The target is a transport-associated OB type 1 domain-containing protein from Helicobacter, and the sequence used here may be a single domain of it.

Target sequence: MNKIEGNLVALDSLLEISRLKVVAGDKVFFVLLLEQSLKDFMQKPLTLSFKENNILVAKKIQGAQNVFKSSILKIEEDTLFMRLSLECKEAKGGKIHALVPKNEELRELKEVDWCVLESEIMVIF

Starting binder, a 125-residue nanobody: EVQLLESGGGLVQPGGSLRLSCAASGRTSSLNTIGWFRQAPGKGREFVATIILIVDDTYYGDSVKGRFTISRDNSKNTAYLQMNSLRAEDTAVYYCAASTNTWIIPGRASGYSYWGQGTQVTVSS

Predicted complex (target, then binder):
């Protein structure tokens, strides 16, 4: 599992949905939550957590939020999947892990773009 | 459509131990958080402990830190509260609570949508 410590710096709400802007070191994350009563947490620390299999990885990702560029540190493989270790100083352990279907193009890259959907992030206040 | 069933409550002497269990059933695949609250006679509900299932992170109320341990089994459908060094002030009805939200404030009861019926713990000579 992937964990990133950050601070809530902005909050927009409409109806039952809030969109959080979270700063973690040099990275900015956006998160969608079903909750309206979060303004008391402005400027306070929080933890972002997301699953390894909810991460998109490609040579280039455009037009989405929560897109980051990282060096590939390690690739572990089985019959169907690759588990990438990607450099991320903001993350616990200095890296994130992405579990993706086998892709020969990724094996030859030194850097990739990775992305986590705003709705696939767990927030712990 | 999540049901929670507590067990393991009872009468114990001061300094003794008990282990509470919370079995979740129904649509459990969406559960993200299981926790424990307690309510002593004439008092409001008090946060005891919570576990974030995806990352196994645990949080405790100040009055139980170092004495109580929350855990879960590999099936992820049962959570346990190991209560050691019990004191008279631990006497209460203990409620299991759970959340499917992608966010949690561990000590805030309103963030938990599913509740068990409670199990009585009595610490007395």
């Amino acid at each position: 599992m992937n964990k990133i410590e950050g601070n809530l710096v902005a909050l927009d709400s409409l109806l039952e949905i809030s969109r959080l802007k979270v700063v973690a070191g040099d990275k900015v994350f956006f998160v969608l939550l079903l909750e309206q009563s979060l303004k008391d947490f402005m400027q306070k620390p929080l933890t972002l957590s997301f699953k390894e299999n909810n991460i998109l990885v490609a040579k280039k990702i455009q037009g989405a939020q929560n897109v980051f560029k990282s060096s590939i540190l390690k690739i572990e493989e089985d019959t169907l999947f690759m588990r990438l270790s990607l450099e991320c100083k903001e993350a616990k352990g200095g890296k994130i892990h992405a579990l993706v279907p086998k892709n020969e193009e990724l094996r030859e890259l030194k850097e990739v773009d990775w992305c986590v959907l705003e709705s696939e992030i767990m927030v712990i206040f | 459509e999540v049901q929670l069933l507590e067990s393991g409550g009872g009468l114990v002497q001061p300094g003794g131990s008990l282990r509470l269990s919370c079995a979740a059933s129904g649509r459990t695949s969406s559960l993200n958080t299981i926790g424990w609250f307690r309510q002593a006679p004439g008092k409001g509900r008090e946060f005891v402990a919570t576990i974030i299932l995806i990352v196994d992170d645990t949080y405790y109320g100040d009055s139980v830190k170092g004495r109580f341990t929350i855990s879960r089994d590999n099936s992820k459908n049962t959570a346990y509260l190991q209560m050691n060094s019990l004191r008279a002030e631990d006497t209460a009805v203990y409620y299991c609570a759970a959340s499917t939200n992608t966010w949690i404030i561990p000590g805030r009861a309103s963030g938990y949508s599913y509740w068990g019926q409670g199990t009585q713990v009595t610490v007395s000579s």

The site centres on two largely hydrophobic target strands, Val31 to Leu34 and Met122 to Ile124, with charged residues such as Lys3, Glu35, Lys51 and Glu120 around them. The nanobody approaches mainly through its CDR2 and CDR3 loops. Residues are numbered sequentially along each chain, not by an antibody scheme.

Every structure and outcome here is a computed prediction, not a laboratory measurement. Each trial makes substitutions in the current lead, the best design so far, and is compared with it.

Trial 1 places I105Q and P106S in CDR3, likely making a far poorer binder than the starting design. Binder Ile105 originally rests against target Phe41 and Phe125, and Pro106 against target Ile124. The variant cannot be placed reliably. Polar side chains plausibly suit this oily surface badly, though the two effects cannot be separated.

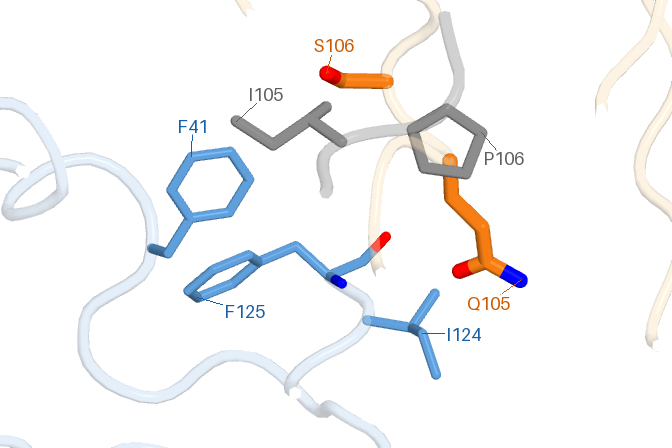
I105Q and P106S laid onto the earlier pose, with old side chains gray, new ones orange, and target Phe41, Ile124 and Phe125 blue. These views use one predicted model apiece and draw its polar contacts as dashes; the text goes by what most predictions agree on, which may be fewer bonds.

Given W103Q in trial 2, the model expects greatly diminished binding. The binder's tryptophan touches target Leu33, Glu35, Val123 and Phe125 and hydrogen-bonds to the Leu34 backbone. Glutamine yields no dependable pose, presumably because it neither replaces the broad ring nor finds another fit.

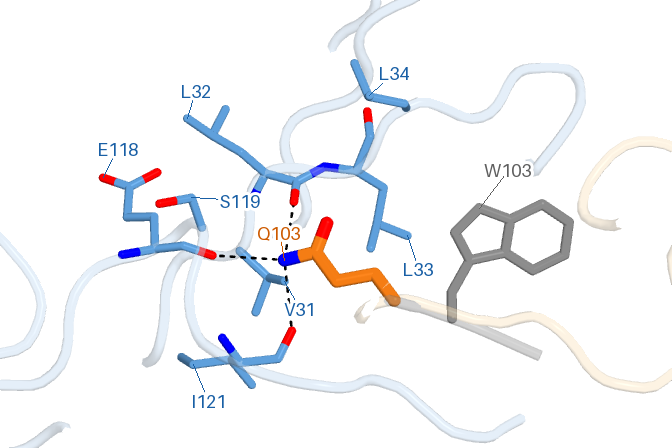
W103Q with target Val31 to Leu34, Ser119 and Ile121.

With N32L in trial 3, binding is expected to decrease. Asn32 of CDR1 lies against target Met122, whereas the leucine variant has no settled placement. Leucine ordinarily suits a methionine neighbour, so this contact does not explain the loss.

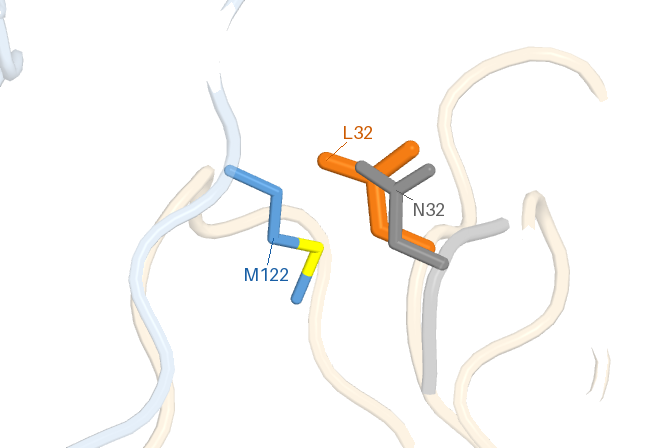
N32L with target Met122.

Trial 4 pairs T33M with T102S, likely giving a poorer binder. Binder Thr33 only grazes target Met122, while Thr102 shares a backbone hydrogen bond with target Val123. Serine could keep such a bond, but the new pose is uncertain and the cause remains open.

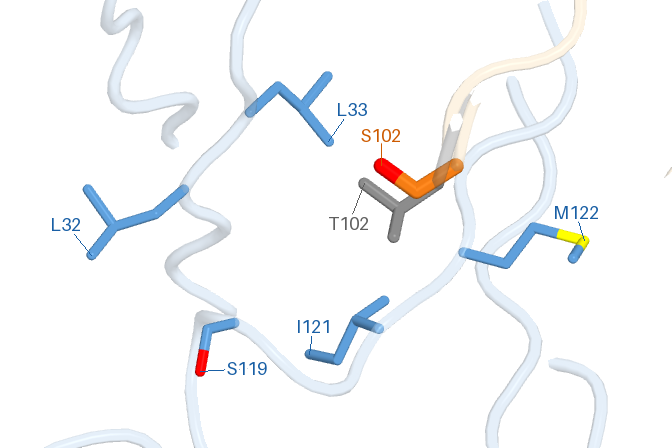
T102S with target Leu32, Leu33, Ser119, Ile121 and Met122.

Given T102V and W103M in trial 5, predicted binding is much diminished. No reliable pose shows whether binder residue 102 keeps its bond to target Val123. Methionine may be too slender to reproduce tryptophan's packing, although valine could share the blame.

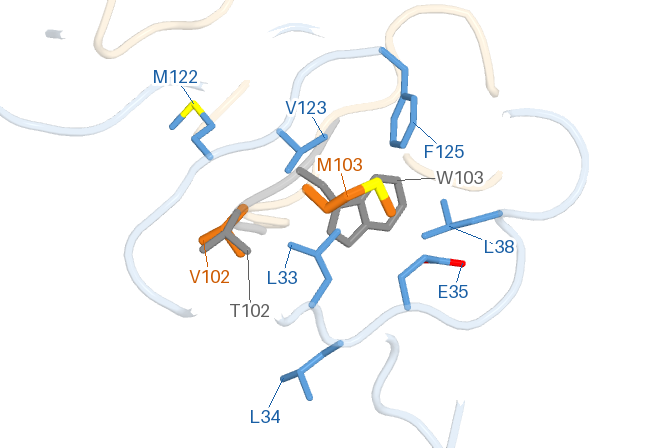
W103M and T102V with target Leu33, Glu35, Val123 and Phe125.

Once Y59T and I104D are introduced in trial 6, binding is expected to fall sharply. Both original side chains cover target Ile124, and binder Ile104 also meets target Met122 and pairs its backbone with Val123 and Phe125. The variant finds no convincing pose. Burying a charge there is probably costly, and shrinking the tyrosine may add to the loss.

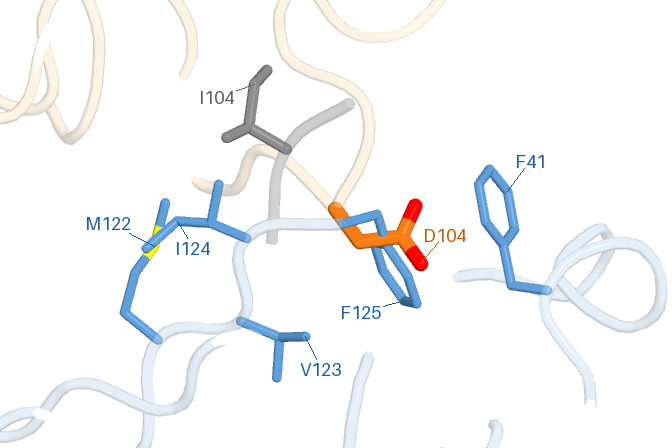
I104D laid onto the earlier pose, with target Phe41 and Met122 to Phe125.

Trial 7 combines I54D and W103S, likely making a far better binder, and this variant replaces the starting design as the current lead. The pose shifts. In place of tryptophan's broad packing, binder Ser103 hydrogen-bonds to the backbones of target Leu32 and Ile121 and nestles against Ser119. Binder Asp54 has no steady partner, where isoleucine touched target Met1 and Lys51.

Elsewhere, binder Asn32 trades target Met122 for a hydrogen bond to Lys51, binder Thr102 bonds to the target Ser119 backbone, and CDR2 rearranges its packing. A small hydroxyl side chain may let CDR3 seat itself as glutamine and methionine cannot, but this trial isolates neither substitution.

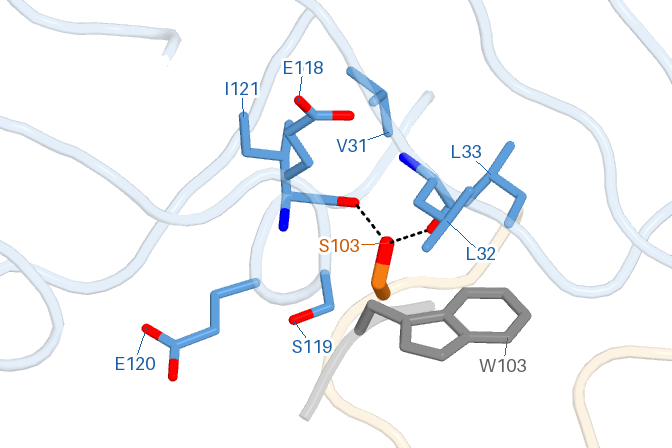
W103S, with the old binder laid onto the new pose, beside target Leu32, Ser119 and Ile121.

Given N32K and T102K in trial 8, the model expects weaker binding. Binder Lys102 exchanges the bond to target Ser119 for a salt bridge with Glu120, while binder Lys32 loses the hydrogen bond to target Lys51. That loss, perhaps with repulsion between lysines, may outweigh the new ion pair.

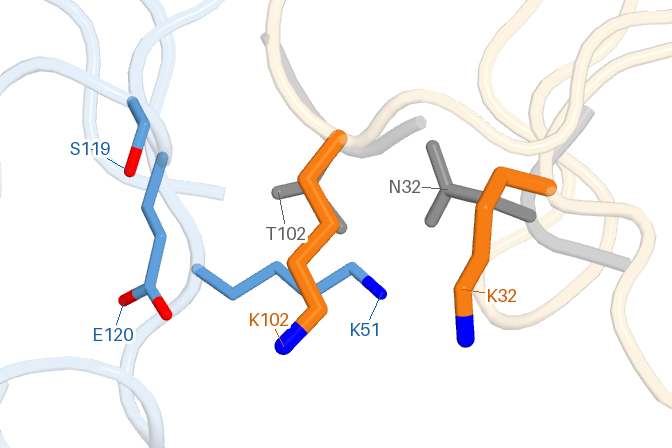
T102K and N32K with target Lys51, Ser119 and Glu120.

With S103R and R108Y in trial 9, binding is expected to drop steeply. Besides removing the serine hydroxyl, the pair takes away binder Arg108, which forms a salt bridge with target Glu35, leans on Leu38 and bonds to the Gln36 backbone. No trustworthy pose emerges, and both crowding at 103 and the lost charge pairing are plausible causes.

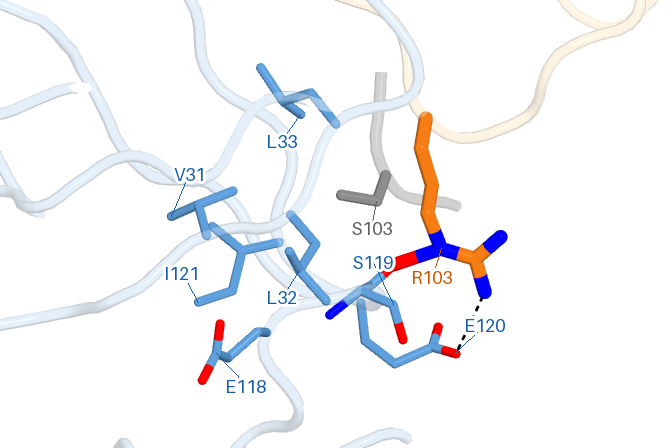
S103R with target Val31 to Leu33 and Glu118 to Ile121.

Trial 10 introduces L53T and S110F, likely leaving the binder on par with the current lead, and neither is kept. Binder residue 53 makes no lasting contact in either form. Binder Phe110 gives up serine's hydrogen bond to target Glu35 and spreads over Glu16, Leu34, Glu35 and Gln36, apparently an even exchange.

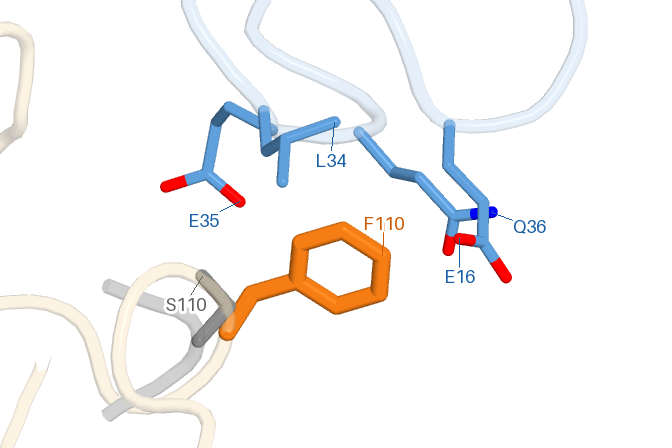
S110F with target Glu16, Leu34, Glu35 and Gln36.

Given N101M and I105L in trial 11, the model expects far weaker binding. Binder Met101 settles against target Leu34, which asparagine only brushed. Binder Leu105 retains target Leu33, Glu35 and Phe125 but swaps Leu38 for Val123. Isoleucine's branching may matter, yet these modest changes do not explain so large a loss.

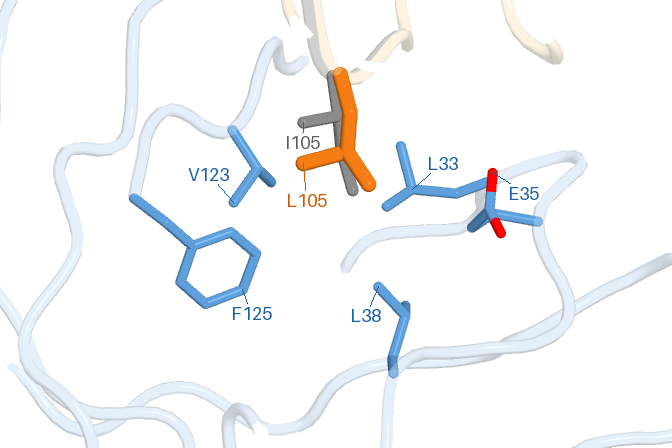
I105L with target Leu33, Glu35, Leu38, Val123 and Phe125.

Once N101R is made in trial 12, binding is expected to increase, and the substitution joins the current lead. Where asparagine skimmed target Leu34 and Ser119, arginine lies against Leu34, probably using its long aliphatic stem. Methionine made that contact too, which casts suspicion on I105L in the preceding trial, although arginine's charge may also count.

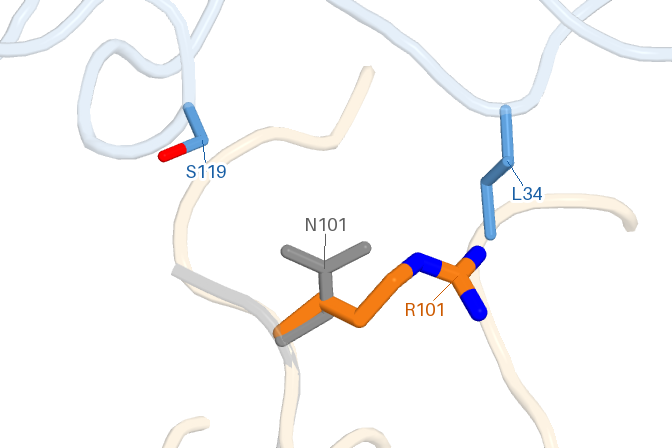
N101R with target Leu34 and Ser119.

Trial 13 brings T102L and S113N, likely giving an equivalent binder, so the current lead stands. Its Thr102 now hydrogen-bonds to target Glu120, and leucine offers nonpolar contact with the same residue, perhaps a fair replacement. Binder residue 113 has no stable partner before or after, while Tyr59 loses touch with target Met122.

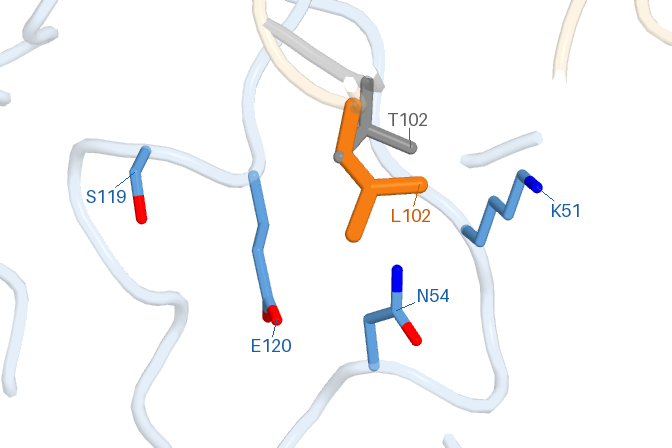
T102L with target Lys51, Asn54, Ser119 and Glu120.

Given S103A in trial 14, predicted binding is diminished. Without the hydroxyl, the bonds to the target Leu32 and Ile121 backbones vanish and alanine sits against target Glu35. The pose shifts, restoring several of the starting CDR2 contacts and parting binder Asn32 and Asp54 from target Lys51. This lone substitution suggests that serine holds the newer pose through hydrogen bonding, and that smallness is not enough.

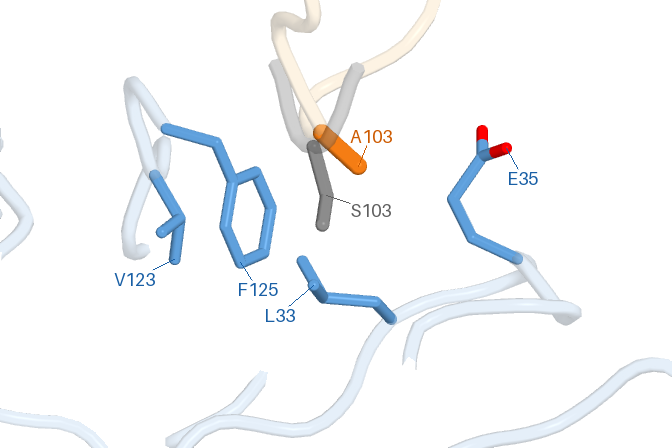
S103A, with the old binder laid onto the new pose, beside target Leu33, Glu35, Val123 and Phe125.

With T102L alone in trial 15, binding is expected to stay level, and threonine is retained. Leucine again forfeits the hydrogen bond to target Glu120, this time reaching target Met1 and Lys51. That bond therefore appears dispensable.

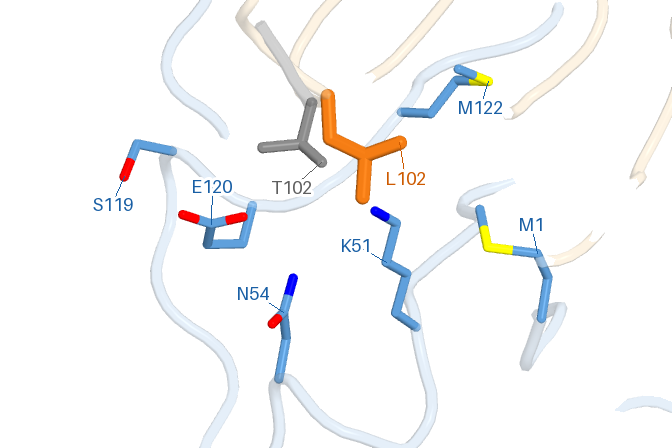
T102L with target Met1, Lys51, Glu120 and Met122.

Trial 16 makes V55L and T100S, likely producing a poorer binder. Binder Leu55 keeps valine's contact with target Met1 and adds Lys51, while binder residue 100 engages nothing consistently in either form. The contacts leave the decline unexplained.

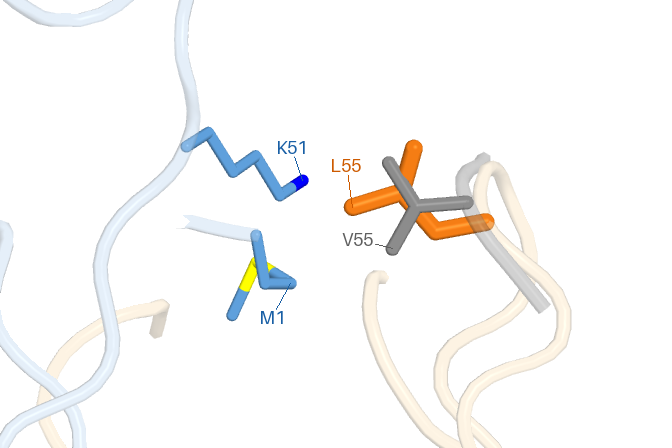
V55L with target Met1 and Lys51.

Given D56G and T102A in trial 17, the model expects improved binding, and both are kept. Binder Ala102 rests against target Glu120 instead of hydrogen-bonding to it, and binder residue 56 has no persistent contact either way. Alanine may fit more easily, or glycine may relax the CDR2 turn, but neither can be credited alone.

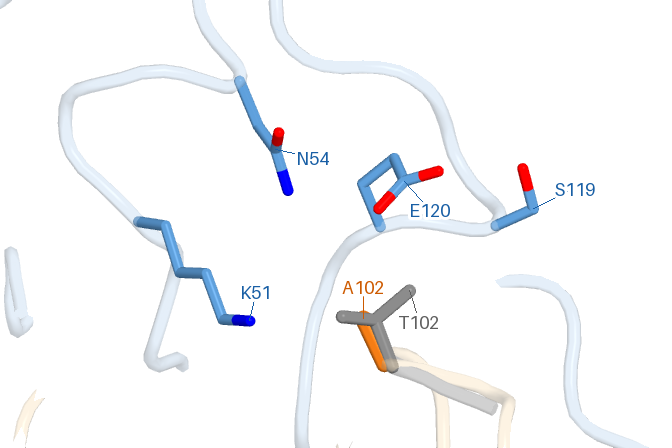
T102A with target Lys51, Asn54, Ser119 and Glu120.

The best design overall thus carries I54D, D56G, N101R, T102A and W103S. It is predicted to bind far better than the start, with a confidently modelled interface.

Final sequence: EVQLLESGGGLVQPGGSLRLSCAASGRTSSLNTIGWFRQAPGKGREFVATIILDVGDTYYGDSVKGRFTISRDNSKNTAYLQMNSLRAEDTAVYYCAASTRASIIPGRASGYSYWGQGTQVTVSS

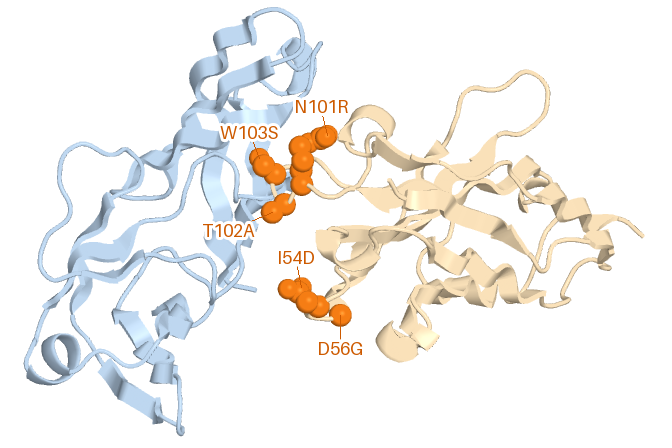
The final complex, with the target pale blue, the binder pale orange and side chains that differ from the start as orange spheres.

Against this target, the predictions favor a hydrophobic CDR3 core of Ile104, Ile105 and Pro106, covering target Leu33, Leu38 and Met122 to Phe125 and pairing backbones at Val123. Beside it they favor serine at binder position 103 to bond with the target backbone, and arginine at 101 to reach target Leu34. Binder position 102 is more tolerant, accepting threonine, leucine or alanine.

Around this core, the favored design lays Ile52 and Tyr59 on target Met122 and complements the nearby charges. Binder Asp54 and Asn32 meet target Lys51, binder Asp57 meets target Lys3, and binder Arg108 and Ser110 meet target Glu35. The predictions discourage replacing binder Asn32, putting long flexible side chains at 103, or making 104 to 106 polar, and even leucine at 105 is suspect, although much of this evidence comes from paired substitutions.